Designing a minibinder against an asterid GDSL esterase/lipase

A phenylalanine on a loop, just beyond a short helix, marks the site we are looking at on a GDSL esterase/lipase from asterids. Our binder is a three-helix protein of 65 residues. All the complexes here are models, and every binding outcome is predicted from them rather than measured.

The target: MIRLGAIRIVVPGNFRFGCFPIFLTSFSSLAFDDLGCLTALNELAVFQNSCLQGALGSLGNILTLSYSADFLSVVRRATFLGFDQRSLLKTCCGIGEPYNNNGNRSCGSPGVPVCPNPAQYIHWDGIHWTQEAYRHIPEILISDILSKIQCVW

The starting binder: SKSEALKELAKEIFKEMEKSDNKAKLGILVDLFHSFLIAIVQSSDDDEENSELIAYYEKMEARLQ

Modelled complex:
């Protein structure tokens, strides 16, 4: 067996999309975890990351897996990082209770407001984060992957 | 019990895609279902069930066109 141990490769994993307001709004009948996120969607993301890590491990490459664990670190430290604790799962641009997200009246549609203080919100529109939220994600998390979560495996 | 949560997820994804008439929302849901489908196909040898799921995915993706 030949190893390529001199090369370090970062392979992005699936984000924990159980915390996205678009899914929280759509799947409100499913079970929620202690952070208020959808357990089943986050378990799916973890399962897919485990499959990816196993496949890459069989190739013998050095693997650094980027996780939504760093996203959960942002959520758990939200007040320390300047985010409003009461809006952690609410959008800045949106409408509708309880997540300020309505699939029929999306951000950019007529009459849909933008919050006055976007830097205090993690979520922009239900599927994207605010610039302030992205600024706190560690370098080992590839920020480009977070914006492409719908196209990841 | 966690397996039960995953079975409920599949039912809710199907239900939400069937009733969605917003193309932007449907596109996000189809991408979510695709992630679910990849996980099932990689972990299951049930070719008939896998083929049925793939056909359903293609049906839902066609609605985006």
């Amino acid at each position: 067996m030949i190893r390529l141990g001199a090369i370090r490769i970062v392979v992005p994993g699936n984000f924990r999309f159980g915390c996205f307001p678009i899914f929280l709004t759509s799947f409100s009948s499913l079970a929620f975890d202690d952070l208020g996120c959808l357990t089943a969607l986050n378990e799916l993301a973890v399962f897919q990351n485990s499959c990816l890590q196993g496949a890459l491990g069989s190739l013998g490459n050095i693997l650094t897996l980027s996780y939504s664990a760093d996203f959960l670190s942002v959520v758990r430290r939200a007040t320390f990082l300047g985010f409003d604790q009461r809006s952690l799962l609410k959008t800045c641009c949106g409408i509708g209770e309880p997540y300020n997200n309505n699939g029929n009246r999306s951000c950019g549609s007529p009459g849909v407001p933008v919050c006055p203080n976007p830097a205090q919100y993690i979520h922009w529109d239900g599927i994207h984060w605010t610039q302030e939220a992205y600024r706190h994600i560690p370098e080992i998390l590839i920020s480009d992957i977070l914006s492409k979560i719908q196209c990841v495996w | 019990s966690k397996s039960e949560a995953l079975k409920e997820l599949a039912k809710e994804i199907f239900k939400e895609m069937e009733k969605s008439d917003n193309k932007a929302k449907l596109g996000i849901l189809v991408d979510l279902f695709h992630s679910f489908l990849i996980a099932i196909v990689q972990s299951s040898d049930d070719d008939e069930e896998n083929s049925e799921l793939i056909a359903y995915y293609e049906k839902m993706e066609a609605r985006l066109q």

That phenylalanine is the target's Phe27, and at the start the binder meets it with Glu12, Ile13 and Glu16 from helix 1, and Leu29 and Leu32 from helix 2. Substitutions are always in the binder, and each variant is built on the best design so far and compared with it.

1. The Leu9→Ser, Glu12→Val, Ser35→Thr variant is predicted to lose much of its affinity. In the starting design, Leu9 rests on the target's Leu41, Glu12 hydrogen-bonds to its Ser29, and Ser35 makes a backbone hydrogen bond with its Gln48. The variant has no reliable placement, but serine offers less hydrophobic surface and valine cannot form a side-chain hydrogen bond.

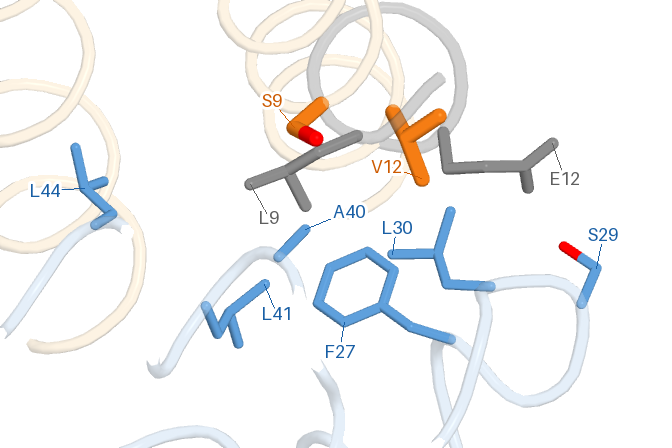
Glu12→Val and Leu9→Ser near target Phe27, Ser29 and Leu41, with old side chains gray, new ones orange and target residues blue. Only one of the repeated predictions is pictured each time, with dashes for its possible hydrogen bonds; some don't hold up in repeat predictions, and the text doesn't count them.

2. Taken together, Glu12→Lys, Glu16→Ala and Asp31→Ser appear to disfavor binding in the model, and the pose is uncertain. Both glutamates lie against the target's Phe27, while Asp31 has no lasting contact. Reversing one charge and shortening the other side chain may disturb that cover.

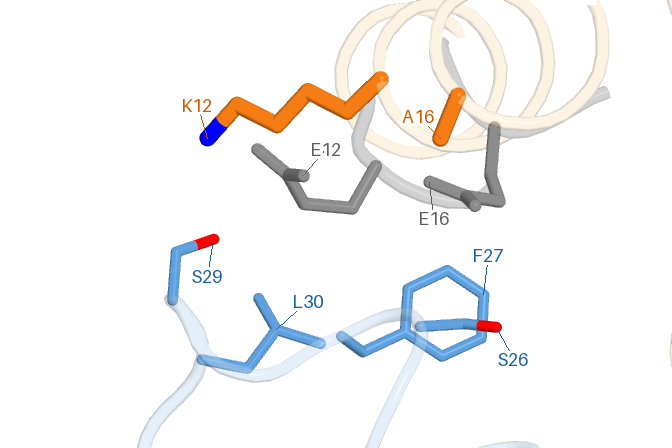
Glu12→Lys and Glu16→Ala, overlaid on the earlier pose, near target Ser26, Phe27 and Ser29.

3. The Ala5→Lys, Lys25→Tyr, Ile28→Thr variant is predicted to bind less tightly than the best design so far. Ala5 and Lys25 make little or no contact, but Ile28 sits against the target's Ile22, Phe23 and Ile127. A polar threonine may suit that patch poorly, though there is no dependable pose to check.

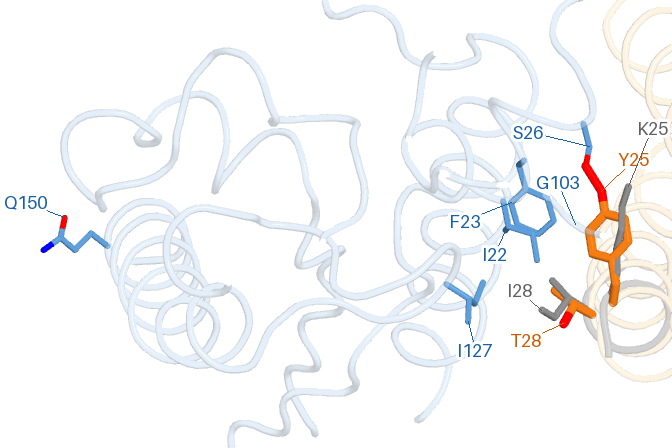
Ile28→Thr and Lys25→Tyr near target Ile22, Phe23, Ser26 and Ile127.

4. The Ala5→Phe, Leu29→Ser, Ala39→Leu variant suffers a large predicted loss of affinity, and its position is unresolved. Serine would remove the leucine's hydrophobic contact with the target's Phe27. Ala39 already touches the target's Phe47, so leucine could crowd it.

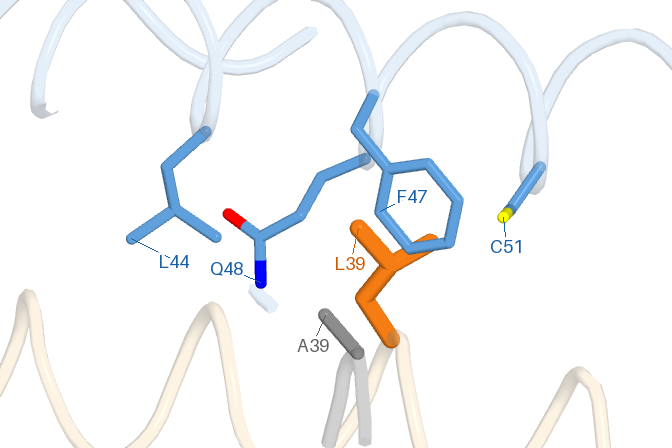
Ala39→Leu, overlaid on the earlier pose, near target Phe47 and Gln48.

5. As a set, Lys2→Met, Ile40→Tyr and Gln42→Ala appear to favor binding strongly in the model. Positions 2 and 40 previously have no stable contact. Now Met2 lies against the target's Glu43, Leu44 and Phe47, and Tyr40 also meets Phe47, while Ala42 gives up a faint touch on its Cys51. The binder's Ala5 and Leu6 settle onto Leu44, and its Leu9 onto Phe27. Covering this hydrophobic helix face plausibly outweighs the contacts lost, including the hydrogen bond to the target's Ser29. We carry all three substitutions forward.

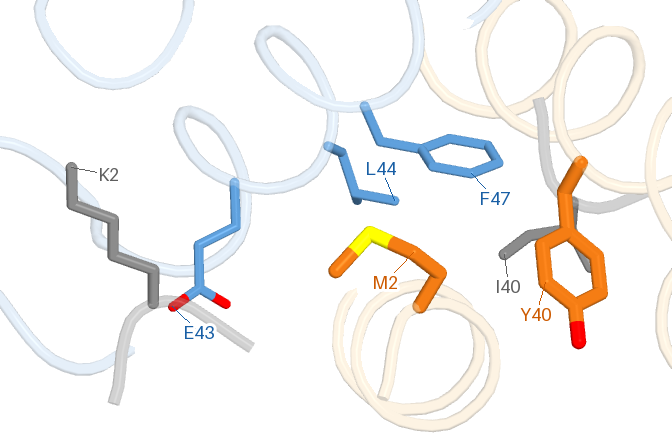
Lys2→Met and Ile40→Tyr near target Glu43, Leu44 and Phe47, with the old binder overlaid on the new pose.

6. The Ala5→Gly, Leu6→Ser, Phe36→Trp variant is expected to bind less tightly than the best design so far. All three original residues touch the target's Leu44, and Phe36 also reaches its Phe17, Ala45 and Gln48. Glycine and serine lose contact, and tryptophan only grazes Leu44, perhaps because it is too bulky to fit. Contacts gained elsewhere do not appear to compensate.

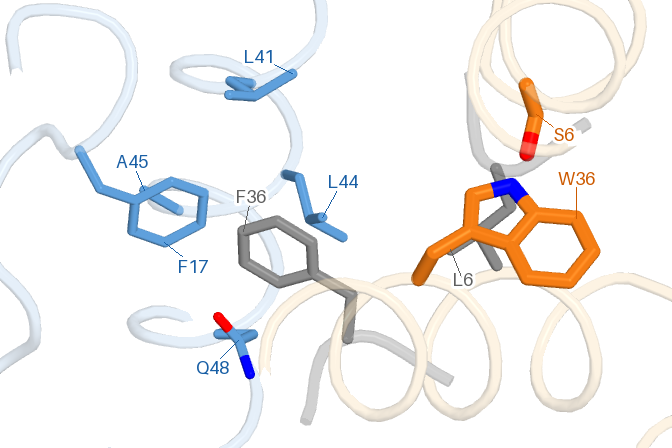
Phe36→Trp and Leu6→Ser near target Phe17, Leu44, Ala45 and Gln48.

7. The Met2→Tyr, Leu9→Met, Leu32→Val variant shows a steep drop in computed affinity, with no trustworthy pose. Leu32 reaches the target's Phe17, Phe23 and Leu41, and the shorter valine may leave a gap. The other substitutions reshape contacts with its Phe47 and Phe27, so the cause stays open.

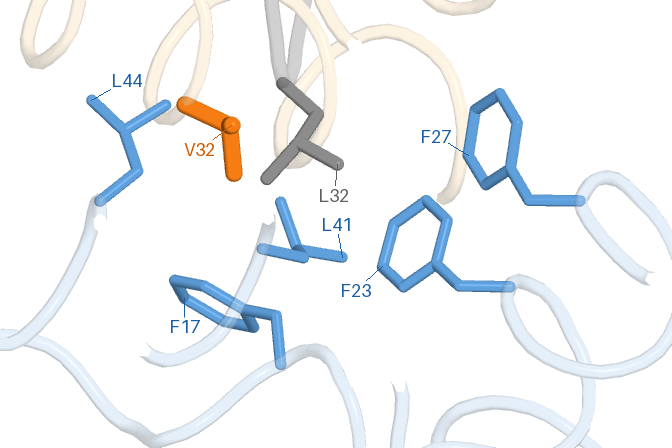
Leu32→Val near target Phe17, Phe23 and Leu41.

8. Together, Ala5→Ile, Glu12→Leu and Ser20→Arg appear to disfavor binding strongly, and the model cannot place the binder with confidence. Ala5 adjoins the target's Leu44, Glu12 its Phe27 and Leu30, and the loop residue Ser20 brushes its Asn104. Isoleucine and arginine may need more room than these spots offer.

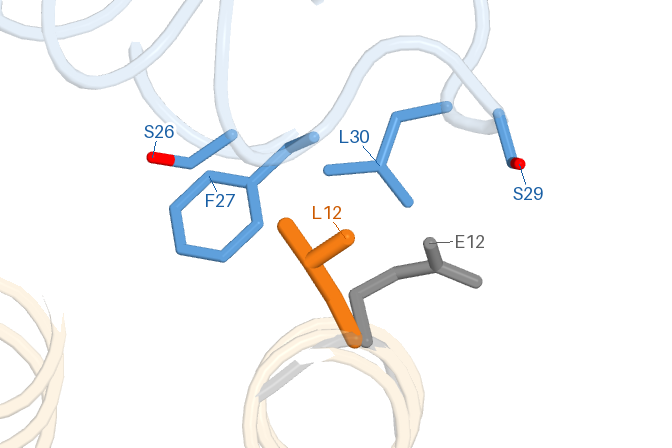
Glu12→Leu, overlaid on the earlier pose, near target Phe27, Ser29 and Leu30.

9. The Glu12→Ser, Ile28→Glu, Leu29→Ile variant is predicted to bind far less tightly than the best design so far. No clear pose emerges. Ile28 covers the target's Ile22 and Phe23, where burying a charge would probably be costly, and serine at 12 has less reach toward its Phe27.

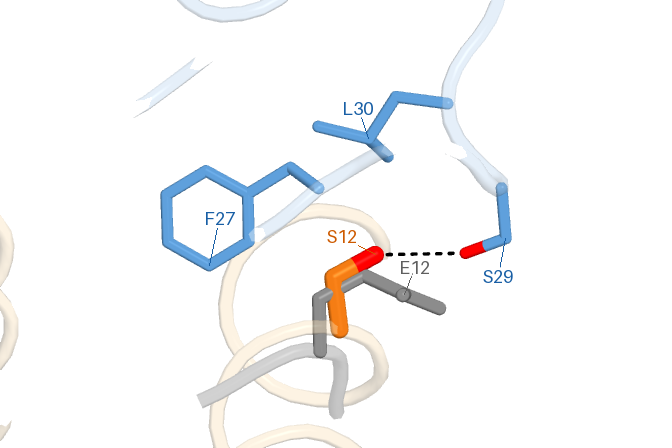
Glu12→Ser near target Phe27, Ser29 and Leu30.

10. The Leu6→Met, Glu12→Asp, Phe36→Tyr variant loses a great deal of predicted affinity. Met6 keeps the contact with the target's Leu44, and Asp12 trades its Leu30 for a hydrogen bond to its Ser29. Tyr36 hydrogen-bonds to the target's Leu41 backbone but loses its Phe17. The new polar contacts may not repay the lost packing: a hydrogen bond has to compete with the ones water already provides.

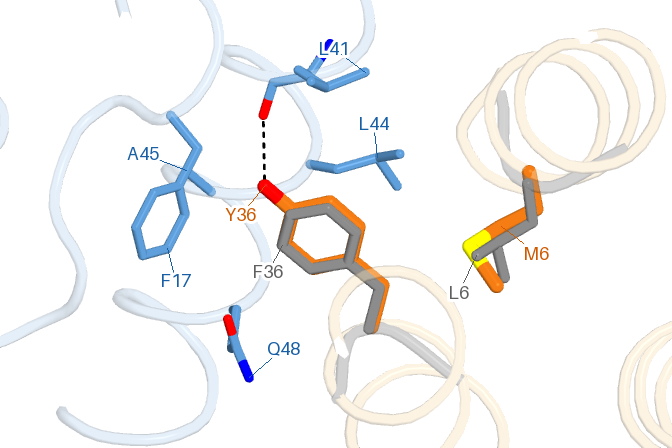
Phe36→Tyr and Leu6→Met near target Phe17, Leu41 and Leu44.

11. In combination, Asn22→Tyr, Ile28→Phe and Ser35→Ile appear to weaken modelled binding sharply, leaving the pose in doubt. The binder's Asn22 hydrogen-bonds to the backbone of the target's Gly103, and Ser35 to its Gln48. All three replacements are larger, so crowding is plausible, including at the target's Ile22 and Phe23.

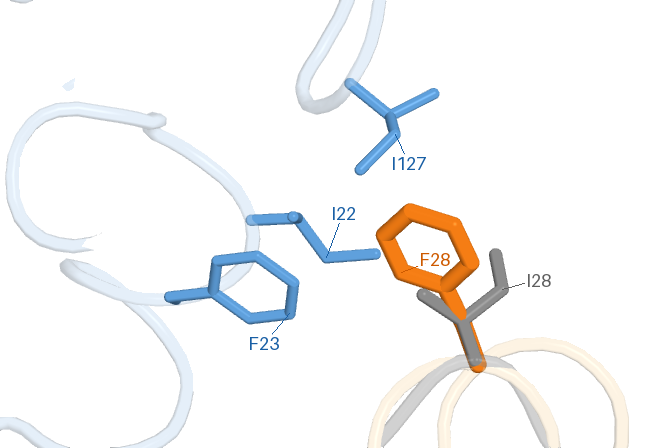
Ile28→Phe, overlaid on the earlier pose, near target Ile22, Phe23 and Ile127.

12. The Met2→Ala, Ile13→Val, Ser20→Thr variant is expected to bind much less tightly than the best design so far. Its placement is unreliable, but alanine can hardly match methionine's reach across the target's Glu43, Leu44 and Phe47, and valine trims a contact with its Phe27.

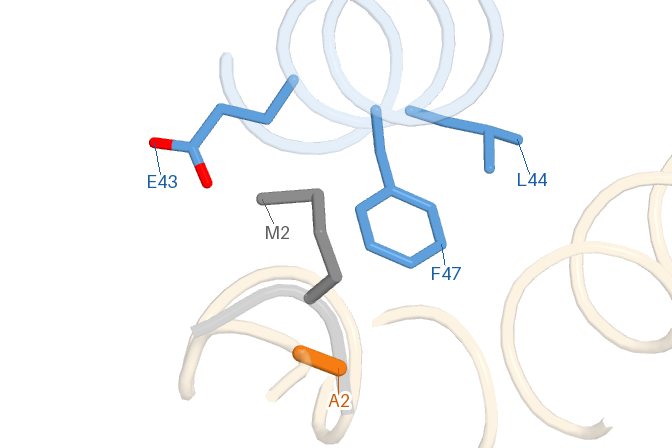
Met2→Ala near target Glu43, Leu44 and Phe47.

13. The Glu16→Asp, Asn22→Asp, Phe36→Tyr variant loses affinity heavily in the prediction and finds no convincing pose. The aspartates shorten the side chain beside the target's Ser26 and put a charge beside its Gly103. Tyr36 appears in a second losing variant, suggesting that the hydrophobic spot by the target's Phe17 tolerates a hydroxyl poorly.

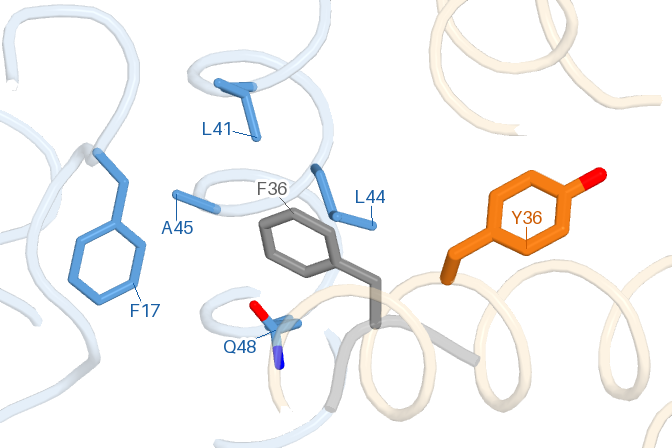
Phe36→Tyr near target Phe17, Leu41, Leu44 and Ala45.

14. Taken together, Glu12→Thr, Ile28→Val and Leu32→Met appear to disfavor modelled binding by a wide margin. Positions 28 and 32 both meet the target's Phe23, and both remain hydrophobic. Exact shape may matter here, but with an uncertain pose and Glu12 also replaced, the contacts cannot settle it.

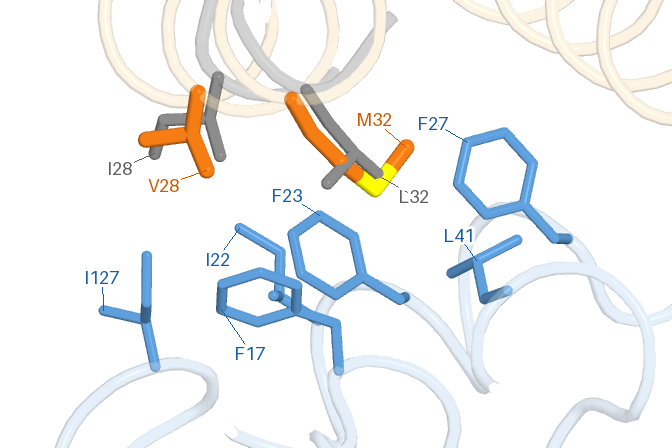
Leu32→Met and Ile28→Val near target Phe17, Ile22, Phe23 and Leu41.

15. The Leu9→Met, Glu16→Ala, Leu29→Ile variant is predicted to bind far more weakly than the best design so far, with no dependable pose. Leu29 nestles against the target's Phe23, Ser26 and Phe27, and isoleucine, branching nearer the backbone, may fit less well. The other substitutions disturb contacts with the same Phe27 and Ser26.

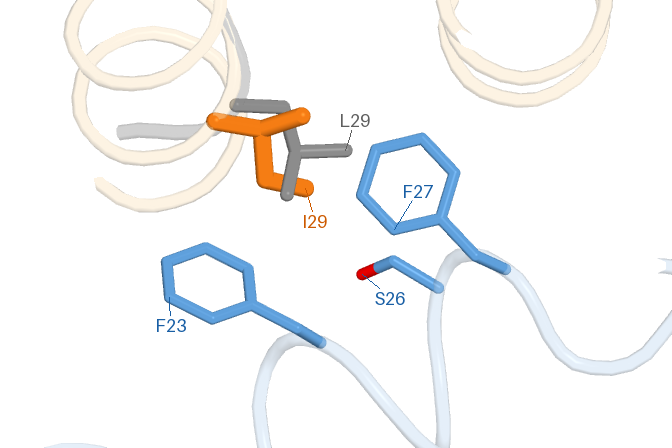
Leu29→Ile near target Phe23, Ser26 and Phe27.

16. The Lys25→Tyr, Ile28→Thr, Lys59→Arg variant takes a large loss in predicted affinity. Tyr25 keeps lysine's contact with the target's Ile22 and adds a hydrogen bond to its Ser26. Thr28 still touches its Ile22 and Phe23, though with a more polar side chain, and position 59 stays out of contact. Meanwhile the binder's Met2 and Ala5 come away from the target's Leu44, which may contribute to the loss.

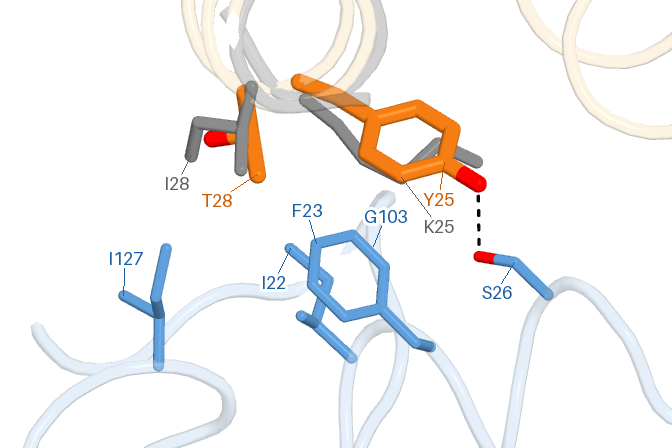
Ile28→Thr and Lys25→Tyr near target Ile22, Phe23 and Ser26.

17. As a set, Glu16→Ile, Lys25→Tyr and Leu37→Thr appear to favor modelled binding strongly, and we keep them. Where glutamate meets only the target's Ser26, Ile16 also reaches Phe27, a natural partner for a hydrophobic side chain. Tyr25 hydrogen-bonds to Ser26 and extends from the target's Ile22 to its Gly103 and Asn104. Position 37 stays out of contact. The binder's Glu12 regains its hydrogen bond and Ser35 adds one, while its Asn22 loses one. Both earlier Tyr25 variants also carry Thr28, so retaining Ile28 may matter, but no substitution is tested alone.

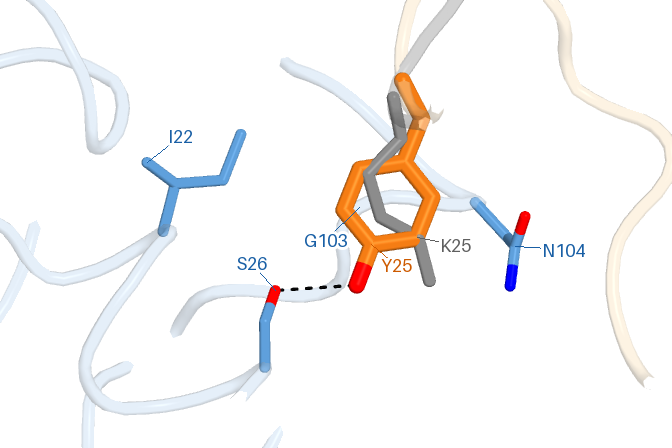
Lys25→Tyr near target Ile22, Ser26, Gly103 and Asn104.

This last variant is the best overall, with a confidently modelled interface and much stronger predicted binding than the start. It carries Lys2→Met, Glu16→Ile, Lys25→Tyr, Leu37→Thr, Ile40→Tyr and Gln42→Ala.

The final binder: SMSEALKELAKEIFKIMEKSDNKAYLGILVDLFHSFTIAYVASSDDDEENSELIAYYEKMEARLQ

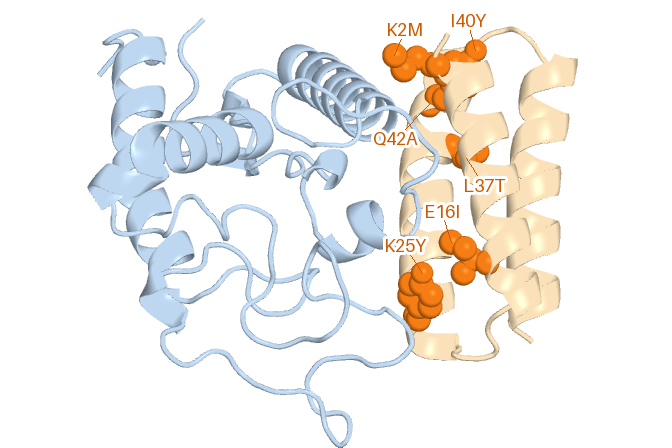
The final complex, target in pale blue and binder in pale orange, with side chains that differ from the start as orange spheres.

So what does this target want? The predictions favor hydrophobic cover over three neighboring patches. The target's Phe27 takes the binder's Leu9, Ile13, Ile16 and Leu29. Its Phe17, Ile22 and Phe23 take Ile28, Leu32 and Phe36. Its Leu44 and Phe47 take a long Met2, a small Ala5, Leu6 and an aromatic Tyr40. Around these, the favored design has hydrogen bonds from Glu12, Ser20, Tyr25 and Ser35 to the target's Ser29, Asn104, Ser26 and Gln48, respectively.

Because the substitutions come in groups, the warnings are tentative. The predictions favor keeping glutamate at 12 and phenylalanine at 36, and avoiding polar residues at 28 and 29, shorter side chains against Leu44, and even conservative swaps at 9, 28, 29 and 32. They lean toward extending the interface at its edges while preserving the fit at its center.